Designing a minibinder against an HD domain-containing protein

How does a small helical protein hold a surface that is both greasy and acidic? This site on the target, an HD domain-containing protein, sets tryptophan, phenylalanine and leucine among aspartates and glutamates, with an arginine on a nearby loop. Covering nonpolar groups is generally favorable, but taking water away from a charge is costly unless a partner replaces it.

Target sequence: MIKCREDVYALYKSLGAPSRLIDHVIHVGAVAEKLANELKEIGVTLDENLVCLGAACHDAGKIIYKNELDEPGSLHELAGEKLLLEHDVSPVVARFCRSHAQYERMETSYEELLVALADKLWKGKRVENLELEIIDLTANQIGKERWDLFDKLDTIFEDIAAEGDSRLASTMVTT

Starting binder sequence: MSEEELEKVLEEVFEILYQGSSSGFEKYMKKNGLEKYAWQLFRKAKKLVREDRKKEKSKHGKFR

This is the structural model for those sequences.
């Protein structure tokens, strides 16, 4: 039964996942957790366990399509969701395999958008439309406007993104 | 937008953000039709505001 991110990592090992995949989702998970904590400090209510499970799960399909660890591709998205459902992961968690990449083309939760953003920020990438959507949803939840929160959230995103080269260098060593 | 136009816009946005006016920023963007650039302009101008405030603190700190 999958209840925490450590259960996800154990499942990955049992399925023969490359260590690089596990290292990748650990890095994305650390960023997603940092985002969740920062948002909770300013008054956001969110499902932190769902964020952590979703981050751990989002790239599961690269167990099947291992070439997508190094090359562009989207085959891992649907394959990952199916793999997780086959291993009794709940549908609400398994759908992170699609939503982390397809968030512009499907209904997504706040937690799903946070994981999608963590998957960009961990490697130093800033994504204007995704960031503004998260800022708007955050502002609406705590009774503020976009530009009232922009500077605070932009600073958090920039601080995370600034460490992207360092994170990428550490994952390349642990192939 | 020309380099001269961008510089003028950044100067105006710098002054607005220096005063800490989020509503002023939004009004300026709407009035001038710059909404699609707002993300980049805010970030650029705010960086300049932070740099200017660091210089002012450094100058005054030496005499205290």
């Amino acid at each position: 039964m999958i209840k925490c991110r450590e259960d996800v990592y154990a499942l990955y090992k049992s399925l023969g996942a490359p260590s690089r995949l596990i290292d990748h989702v650990i890095h994305v998970g650390a960023v997603a957790e940092k985002l969740a904590n920062e948002l909770k400090e300013i008054g956001v209510t969110l499902d932190e366990n769902l964020v952590c499970l979703g981050a751990a799960c989002h790239d599961a399909g690269k167990i099947i399509y291992k070439n997508e660890l190094d090359e562009p591709g989207s085959l891992h998205e649907l394959a990952g969701e199916k793999l997780l459902l086959e291993h009794d992961v709940s549908p609400v968690v398994a759908r992170f395999c699609r939503s982390h990449a397809q968030y512009e083309r499907m209904e997504t939760s706040y937690e799903e958008l946070l994981v999608a953003l963590a998957d960009k920020l961990w490697k130093g990438k800033r994504v204007e439309n995704l960031e503004l959507e998260i800022i708007d949803l955050t502002a609406n939840q705590i009774g503020k406007e976009r530009w009232d929160l922009f500077d605070k959230l932009d600073t958090i995103f920039e601080d995370i993104a600034a460490e992207g080269d360092s994170r990428l260098a550490s994952t390349m060593v642990t192939t | 937008m020309s380099e001269e136009e961008l510089e003028k816009v950044l100067e105006e946005v710098f002054e607005i953000l220096y005063q800490g006016s989020s509503s002023g920023f939004e009004k300026y963007m709407k009035k001038n039709g710059l909404e699609k650039y707002a993300w980049q302009l805010f970030r650029k101008a705010k960086k300049l505001v932070r740099e200017d405030r660091k210089k002012e603190k450094s100058k005054h700190g030496k005499f205290r």

The binder has 64 residues, so every residue numbered above 100 here is the target's. At the start, binder helix 2 lies against target W147, while helix 3 runs across W147, F150 and the surrounding acids. All structures and outcomes here are computed predictions, untested by experiment. Each mutant is made from, and compared with, the parent sequence, meaning the best design so far.

Mutant 1. Q: Would S22D+K46F+R50E hurt the binder's grip on the target? A: Yes, predicted binding weakens greatly, and no reliable bound arrangement emerges. In the parent sequence, S22 hydrogen bonds to the backbone of target W147, while K46 and R50 form salt bridges with D151. Removing those positive charges and adding acids beside an acidic surface probably turns attraction into repulsion, though no single substitution can be blamed.

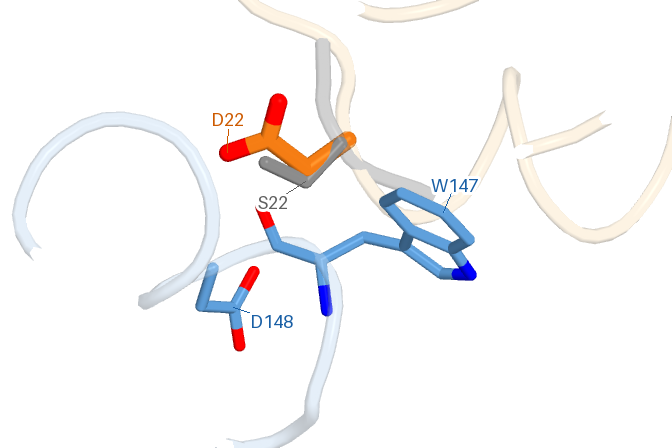
S22D beside target W147 and D148, with the old side chain gray, the new one orange and target residues blue. These views use one predicted model apiece and draw its polar contacts as dashes; the text counts only contacts that most of the models share.

Mutant 2. Q: Is it true that K36N+W39N+R43Y would leave binding unaffected? A: No, predicted binding drops sharply, and the binder's placement becomes uncertain. K36 only grazes target E128, but W39 rests against R126, E128, L132 and F150, and R43 pairs with D154 and E158. A small asparagine cannot cover what tryptophan covers, and tyrosine lacks arginine's charge, so either loss may contribute.

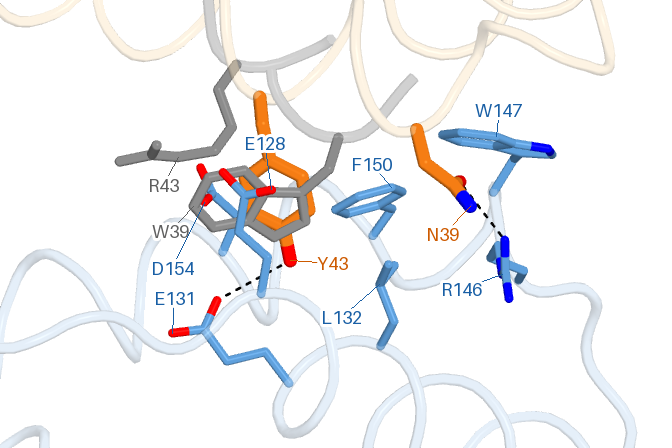
R43Y and W39N with target E128, E131, L132, R146, W147, F150 and D154.

Mutant 3. Q: Can you tell whether W39Y improves or worsens binding? A: It improves predicted binding, and this mutant becomes the parent sequence. Tyrosine keeps the tryptophan's contacts with target E128, L132 and F150, gives up R126, and both touches and hydrogen bonds to E131. A ring tipped with a hydroxyl seems well suited to a nonpolar patch bordered by a carboxylate.

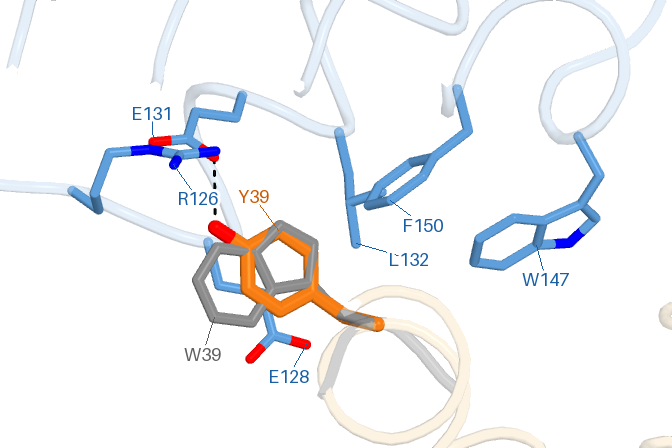
W39Y with target R126, E128, E131, L132, W147 and F150.

Mutant 4. Q: Is F42H+R43E+R50E a gain, a loss or neutral for binding? A: A large predicted loss. H42 still lies against target W147 and F150 and hydrogen bonds to D151. E43 pairs with R126 but sits close to the like charges of D154 and E158, and E50 merely brushes T155. Target D151 loses its salt bridges to binder positions 46 and 50, although K46 finds D154 and T155. The new polar contacts apparently cannot pay for placing acids against acids.

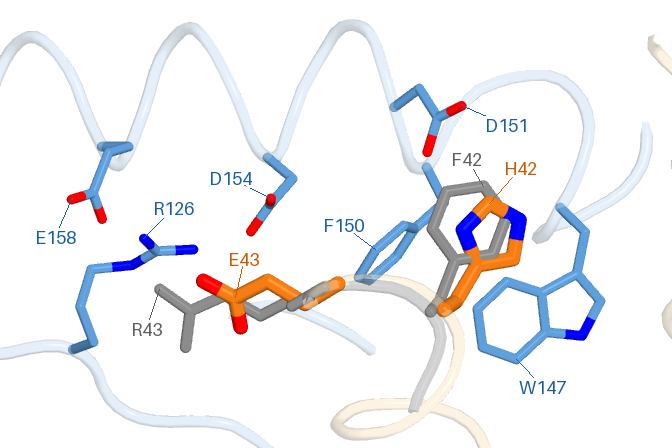
R43E and F42H with target R126, W147, F150, D151, D154 and E158.

Mutant 5. Q: Would S22T loosen the binder's hold? A: No, predicted binding holds steady, and the parent sequence keeps serine. In that design, S22 on helix 2 touches target W147 and now hydrogen bonds to D148. Threonine, which also carries a hydroxyl, does the same, and its extra methyl group seems to add little.

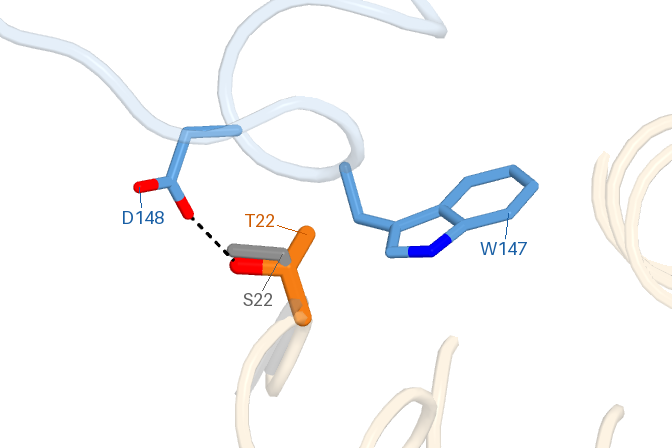
S22T with target W147 and D148.

Mutant 6. Q: Is it true that F25L would make no difference to binding? A: No, predicted binding falls steeply. F25 on helix 2 presses against target W147, whereas leucine makes no lasting contact with the target. On helix 3, R50 loses its salt bridge to D151, while K46 gains bonds to D154, T155 and the D151 backbone. Being nonpolar is apparently insufficient here; the reach or flat face of the ring probably matters.

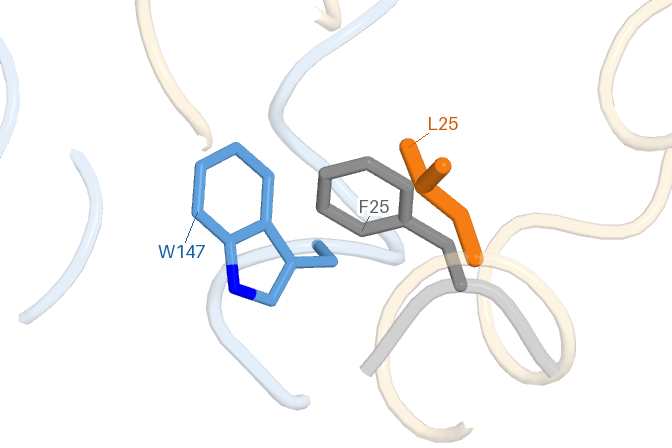
F25L beside target W147.

Mutant 7. Q: Does F25Y+R43A+K46R improve or worsen binding? A: It worsens predicted binding severely, leaving no dependable model of the complex. K46R preserves the charge facing target D151, but alanine cannot make R43's salt bridges to D154 and E158, and tyrosine adds a hydroxyl to the ring that meets W147. Lost charge pairing is a plausible cause, but the effects cannot be separated.

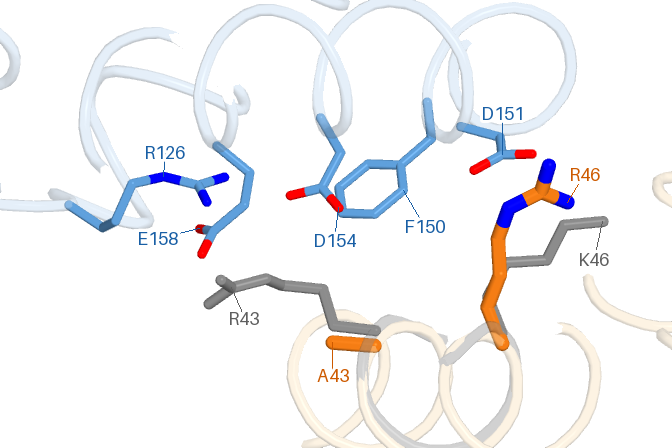
R43A and K46R, overlaid on the parent's pose, with target R126, F150, D151, D154 and E158.

Mutant 8. Q: How would you label F25N: gain, loss or neutral? A: Loss, and a large one in the prediction, with no settled position for the binder. Asparagine offers a short polar amide where phenylalanine lays a ring against target W147. Together with the leucine result, this suggests that the aromatic contact is hard to replace.

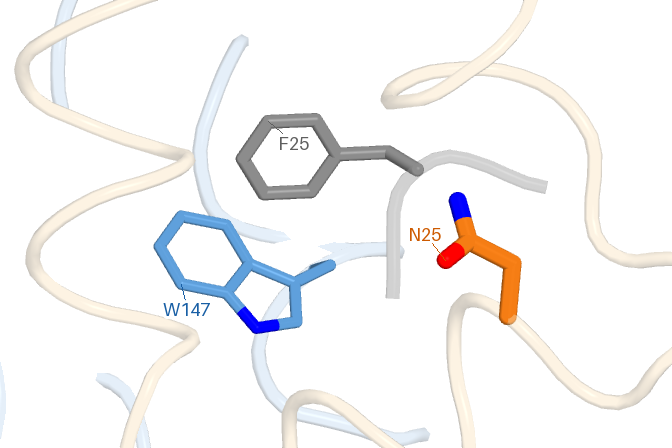
F25N, overlaid on the parent's pose, beside target W147.

Mutant 9. Q: Would F25Y+E26I+R43L hurt the binder's grip? A: Yes, it is predicted to weaken binding greatly, and the new contacts cannot be read reliably. In the parent sequence, F25 and E26 both touch target W147. Leucine at 43 might preserve nonpolar contact with F150, but cannot pair with D154 or E158. As in mutant 7, F25Y accompanies the removal of R43, so either could be responsible.

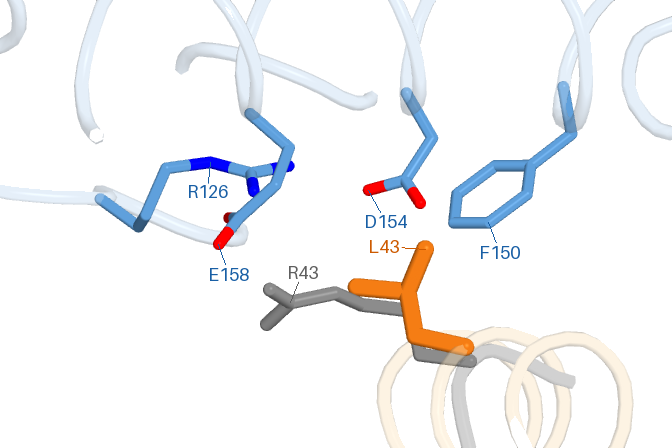
R43L, overlaid on the parent's pose, with target R126, F150, D154 and E158.

Mutant 10. Q: Is it true that S2T+A38G+E56N would leave binding unaffected? A: Yes, predicted binding is essentially unaffected, and the parent sequence stays. Binder positions 2, in a loop, and 56, on helix 3, have no persistent target contact before or after. A38 rests against target W147, which glycine scarcely reaches, so the alanine's methyl group appears dispensable.

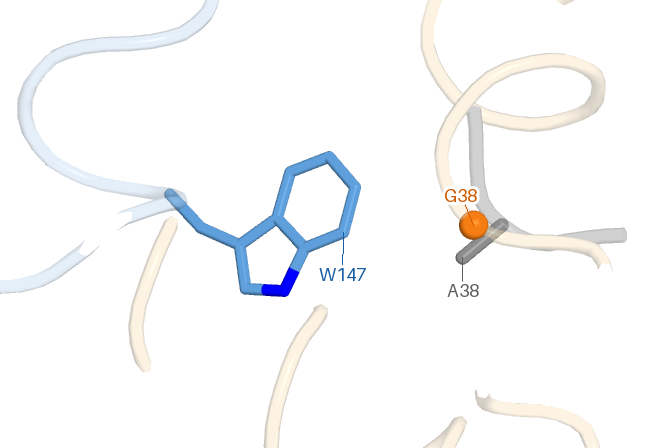
A38G beside target W147.

Mutant 11. Q: Can you tell whether A38V improves or worsens binding? A: It worsens predicted binding greatly, and no convincing complex forms in the model. Alanine already touches target W147, so a branched valine probably crowds that ring. Valine is also less comfortable in a helix, but so is glycine, which is tolerated here. That makes size the likelier explanation.

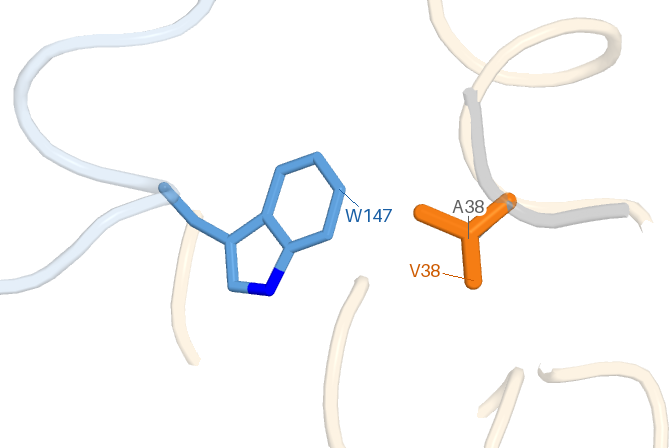
A38V beside target W147.

Mutant 12. Q: Is K46T a gain, a loss or neutral? A: A predicted loss, though milder than the earlier ones. K46 lies along target D151 and forms a salt bridge with it, whereas the shorter, uncharged threonine offers only a hydrogen bond. Binder R50 picks up a salt bridge to D154, which apparently does not make up for losing a long cation at 46.

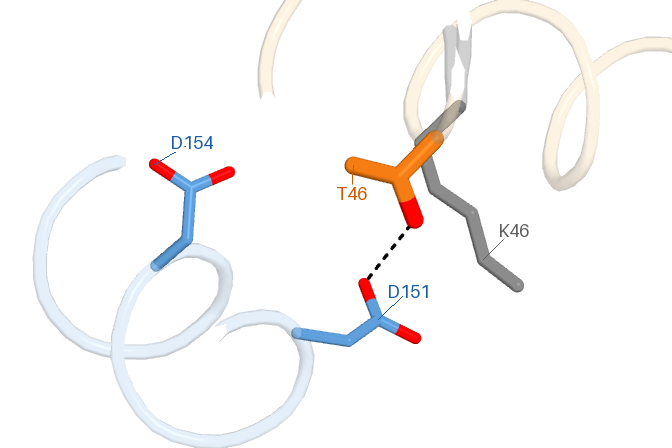
K46T with target D151 and D154.

Mutant 13. Q: Would S22K+A38M+Y39R weaken the binder's hold? A: Yes, predicted binding is far weaker, and the binder cannot be placed with confidence. The substitutions remove the serine that bonds to target D148, add bulk beside W147, and take away the ring covering L132 and F150. Positive charge may suit an acidic target in general, but it seems a poor exchange for local fit.

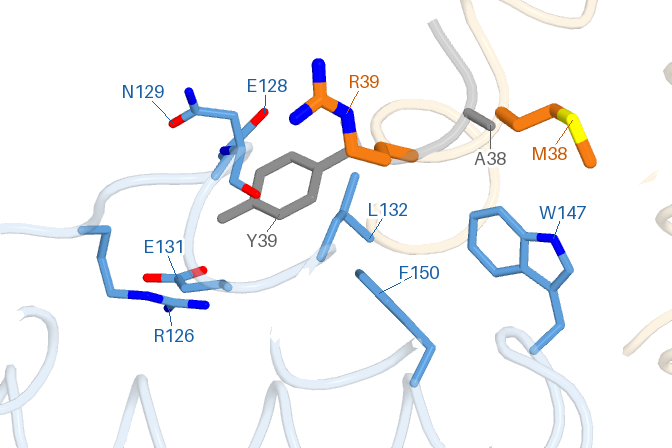
Y39R and A38M with target R126, E128, N129, E131, L132, W147 and F150.

Mutant 14. Q: Is it true that M29L+A38G+E56N would leave binding unchanged? A: No, predicted binding rises, and all three substitutions enter the parent sequence. L29 on helix 2 settles against target W147, where methionine makes no steady contact. G38 only skims that ring, and N56 has no lasting target partner. Meanwhile, K46 gains a salt bridge to D154 and hydrogen bonds to T155 and the D151 backbone. Because A38G+E56N is neutral alongside S2T, M29L is the likely contributor, though it is not tested alone and may need the room glycine leaves.

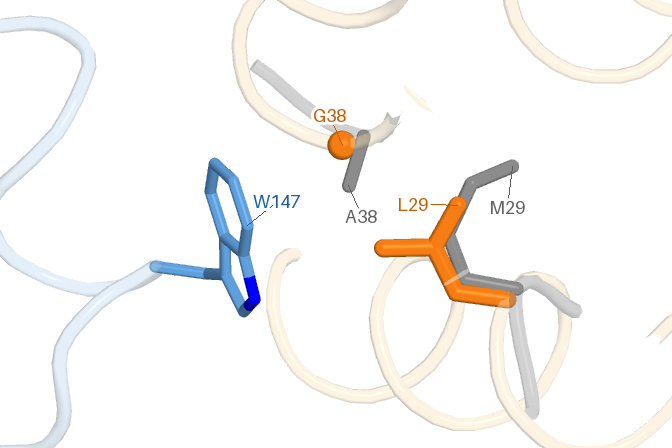
A38G and M29L beside target W147.

Mutant 15. Q: Does Y39F+F42R+R43D improve or worsen binding? A: It worsens predicted binding drastically, with no trustworthy bound structure. Phenylalanine lacks the hydroxyl that Y39 offers target E131. Arginine replaces the ring lying against W147, F150 and D151, and aspartate reverses the charge that pairs with D154. Any of these helix 3 changes could be costly.

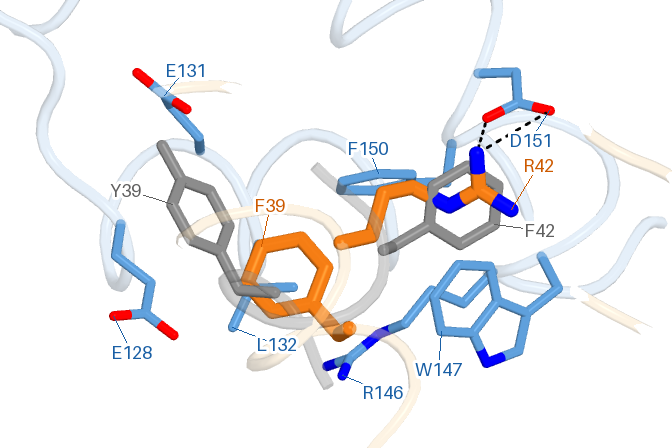
Y39F and F42R with target E128, E131, L132, R146, W147, F150 and D151.

Mutant 16. Q: How would you label S22T in the present parent sequence: gain, loss or neutral? A: Neutral in the prediction, so serine stays. Threonine again touches target W147 and hydrogen bonds to D148. Binder K46 loses its recently gained bonds to D154, T155 and the D151 backbone, which suggests that those additions contribute little.

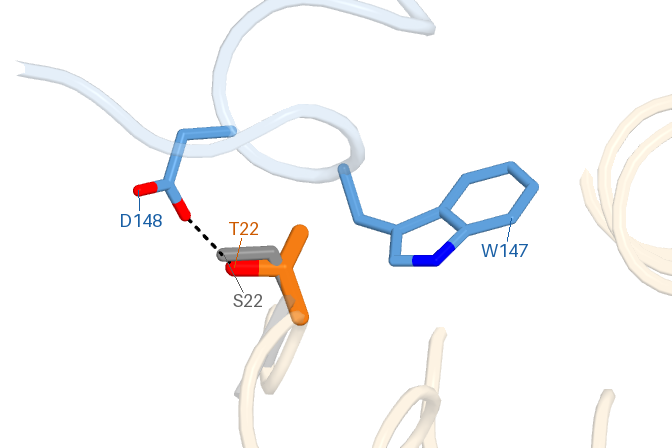
S22T with target W147 and D148.

Mutant 17. Q: Would G24E+E26D+N32H hurt the binder's grip? A: No, binding is expected to hold steady, and none of these helix 2 substitutions is kept. Positions 24 and 32 do not engage the target in either form. The shorter aspartate at 26 still reaches target W147, so the exact length of this acid seems unimportant.

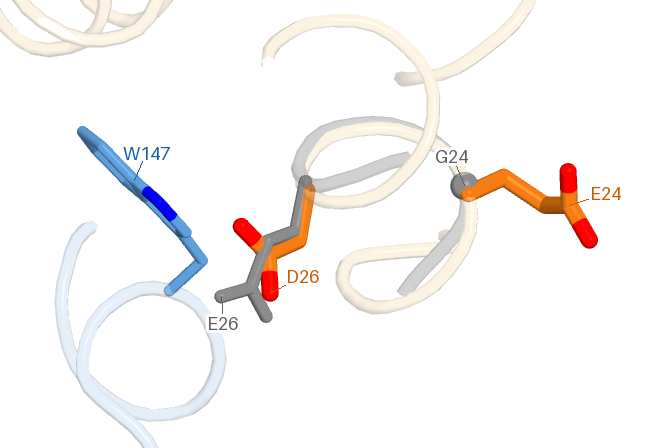
E26D and G24E with target W147.

Mutant 18. Q: Is it true that E11A+G33K+Q40H would leave binding unaffected? A: Yes, computed binding is about the same, and the parent sequence stands. Position 11 on helix 1 and position 33 in a loop make no stable target contact. H40 hydrogen bonds to target E128, which glutamine only brushes. The bond brings no evident benefit, perhaps because it merely replaces bonds to water.

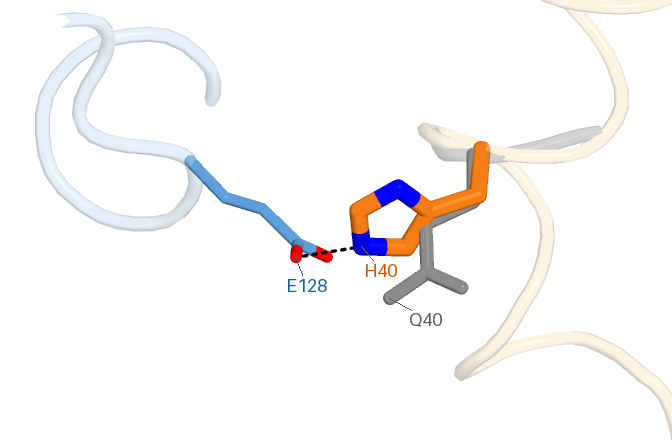
Q40H beside target E128.

Mutant 19. Q: Can you tell whether K46R improves or worsens binding? A: Neither; it looks neutral in the prediction, and lysine stays. Arginine keeps the bonds to target D151, D154 and T155, leans against D154, and adds a salt bridge to E158. The richer contacts do not explain the level outcome, though either long cation may already supply what this position needs.

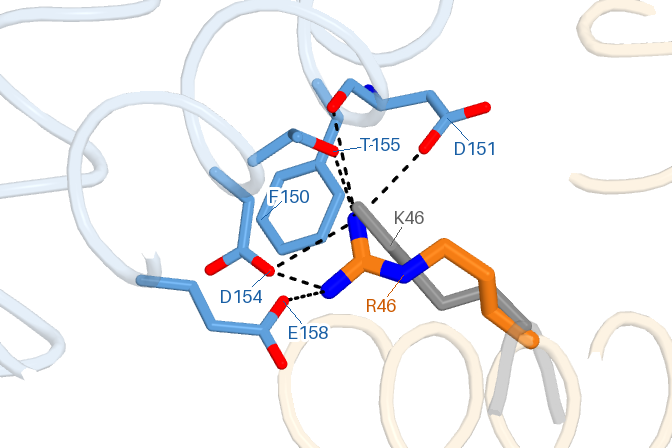
K46R with target F150, D151, D154, T155 and E158.

The best design overall is mutant 14, which carries M29L+A38G+W39Y+E56N relative to the start. Its predicted binding is far better than the starting binder's, and its interface is modelled with confidence.

Final binder sequence: MSEEELEKVLEEVFEILYQGSSSGFEKYLKKNGLEKYGYQLFRKAKKLVREDRKKNKSKHGKFR

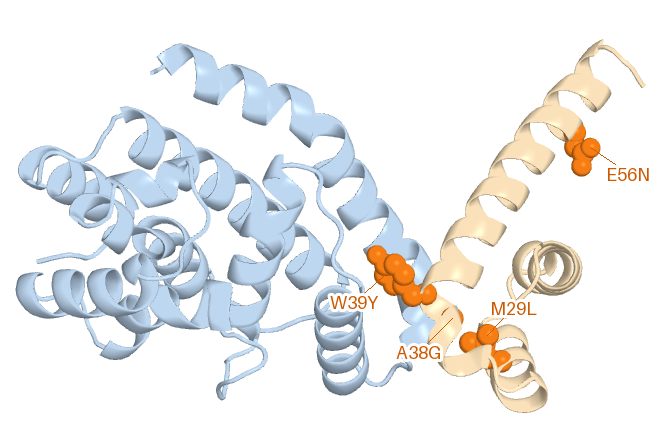
The whole final complex, with the target pale blue, the binder pale orange and side chains that differ from the start as orange spheres.

What, then, does this target want from a binder? The predictions favor a close fit around target W147, supplied by binder S22, F25, E26, L29 and F42. Phenylalanine at 25 does far better than leucine or asparagine, and leucine at 29 probably helps. Position 22 accepts serine or threonine, 26 accepts either acid, and 38 does best kept as small as alanine or glycine. At 39, tyrosine is favored over tryptophan, covering target L132 and F150 while bonding to E131.

Along helix 3, the predictions favor long positive side chains facing target D151 and D154: lysine or arginine at 46, and arginine at 43 and 50. The case for F42, R43 and R50 is less direct, since they change only in combination with other substitutions. The changes to avoid are acids opposite this acidic patch, bulk at 38, and loss of the rings at 25, 39 and 42. Extra hydrogen bonds and salt bridges alone do not reliably improve predicted binding.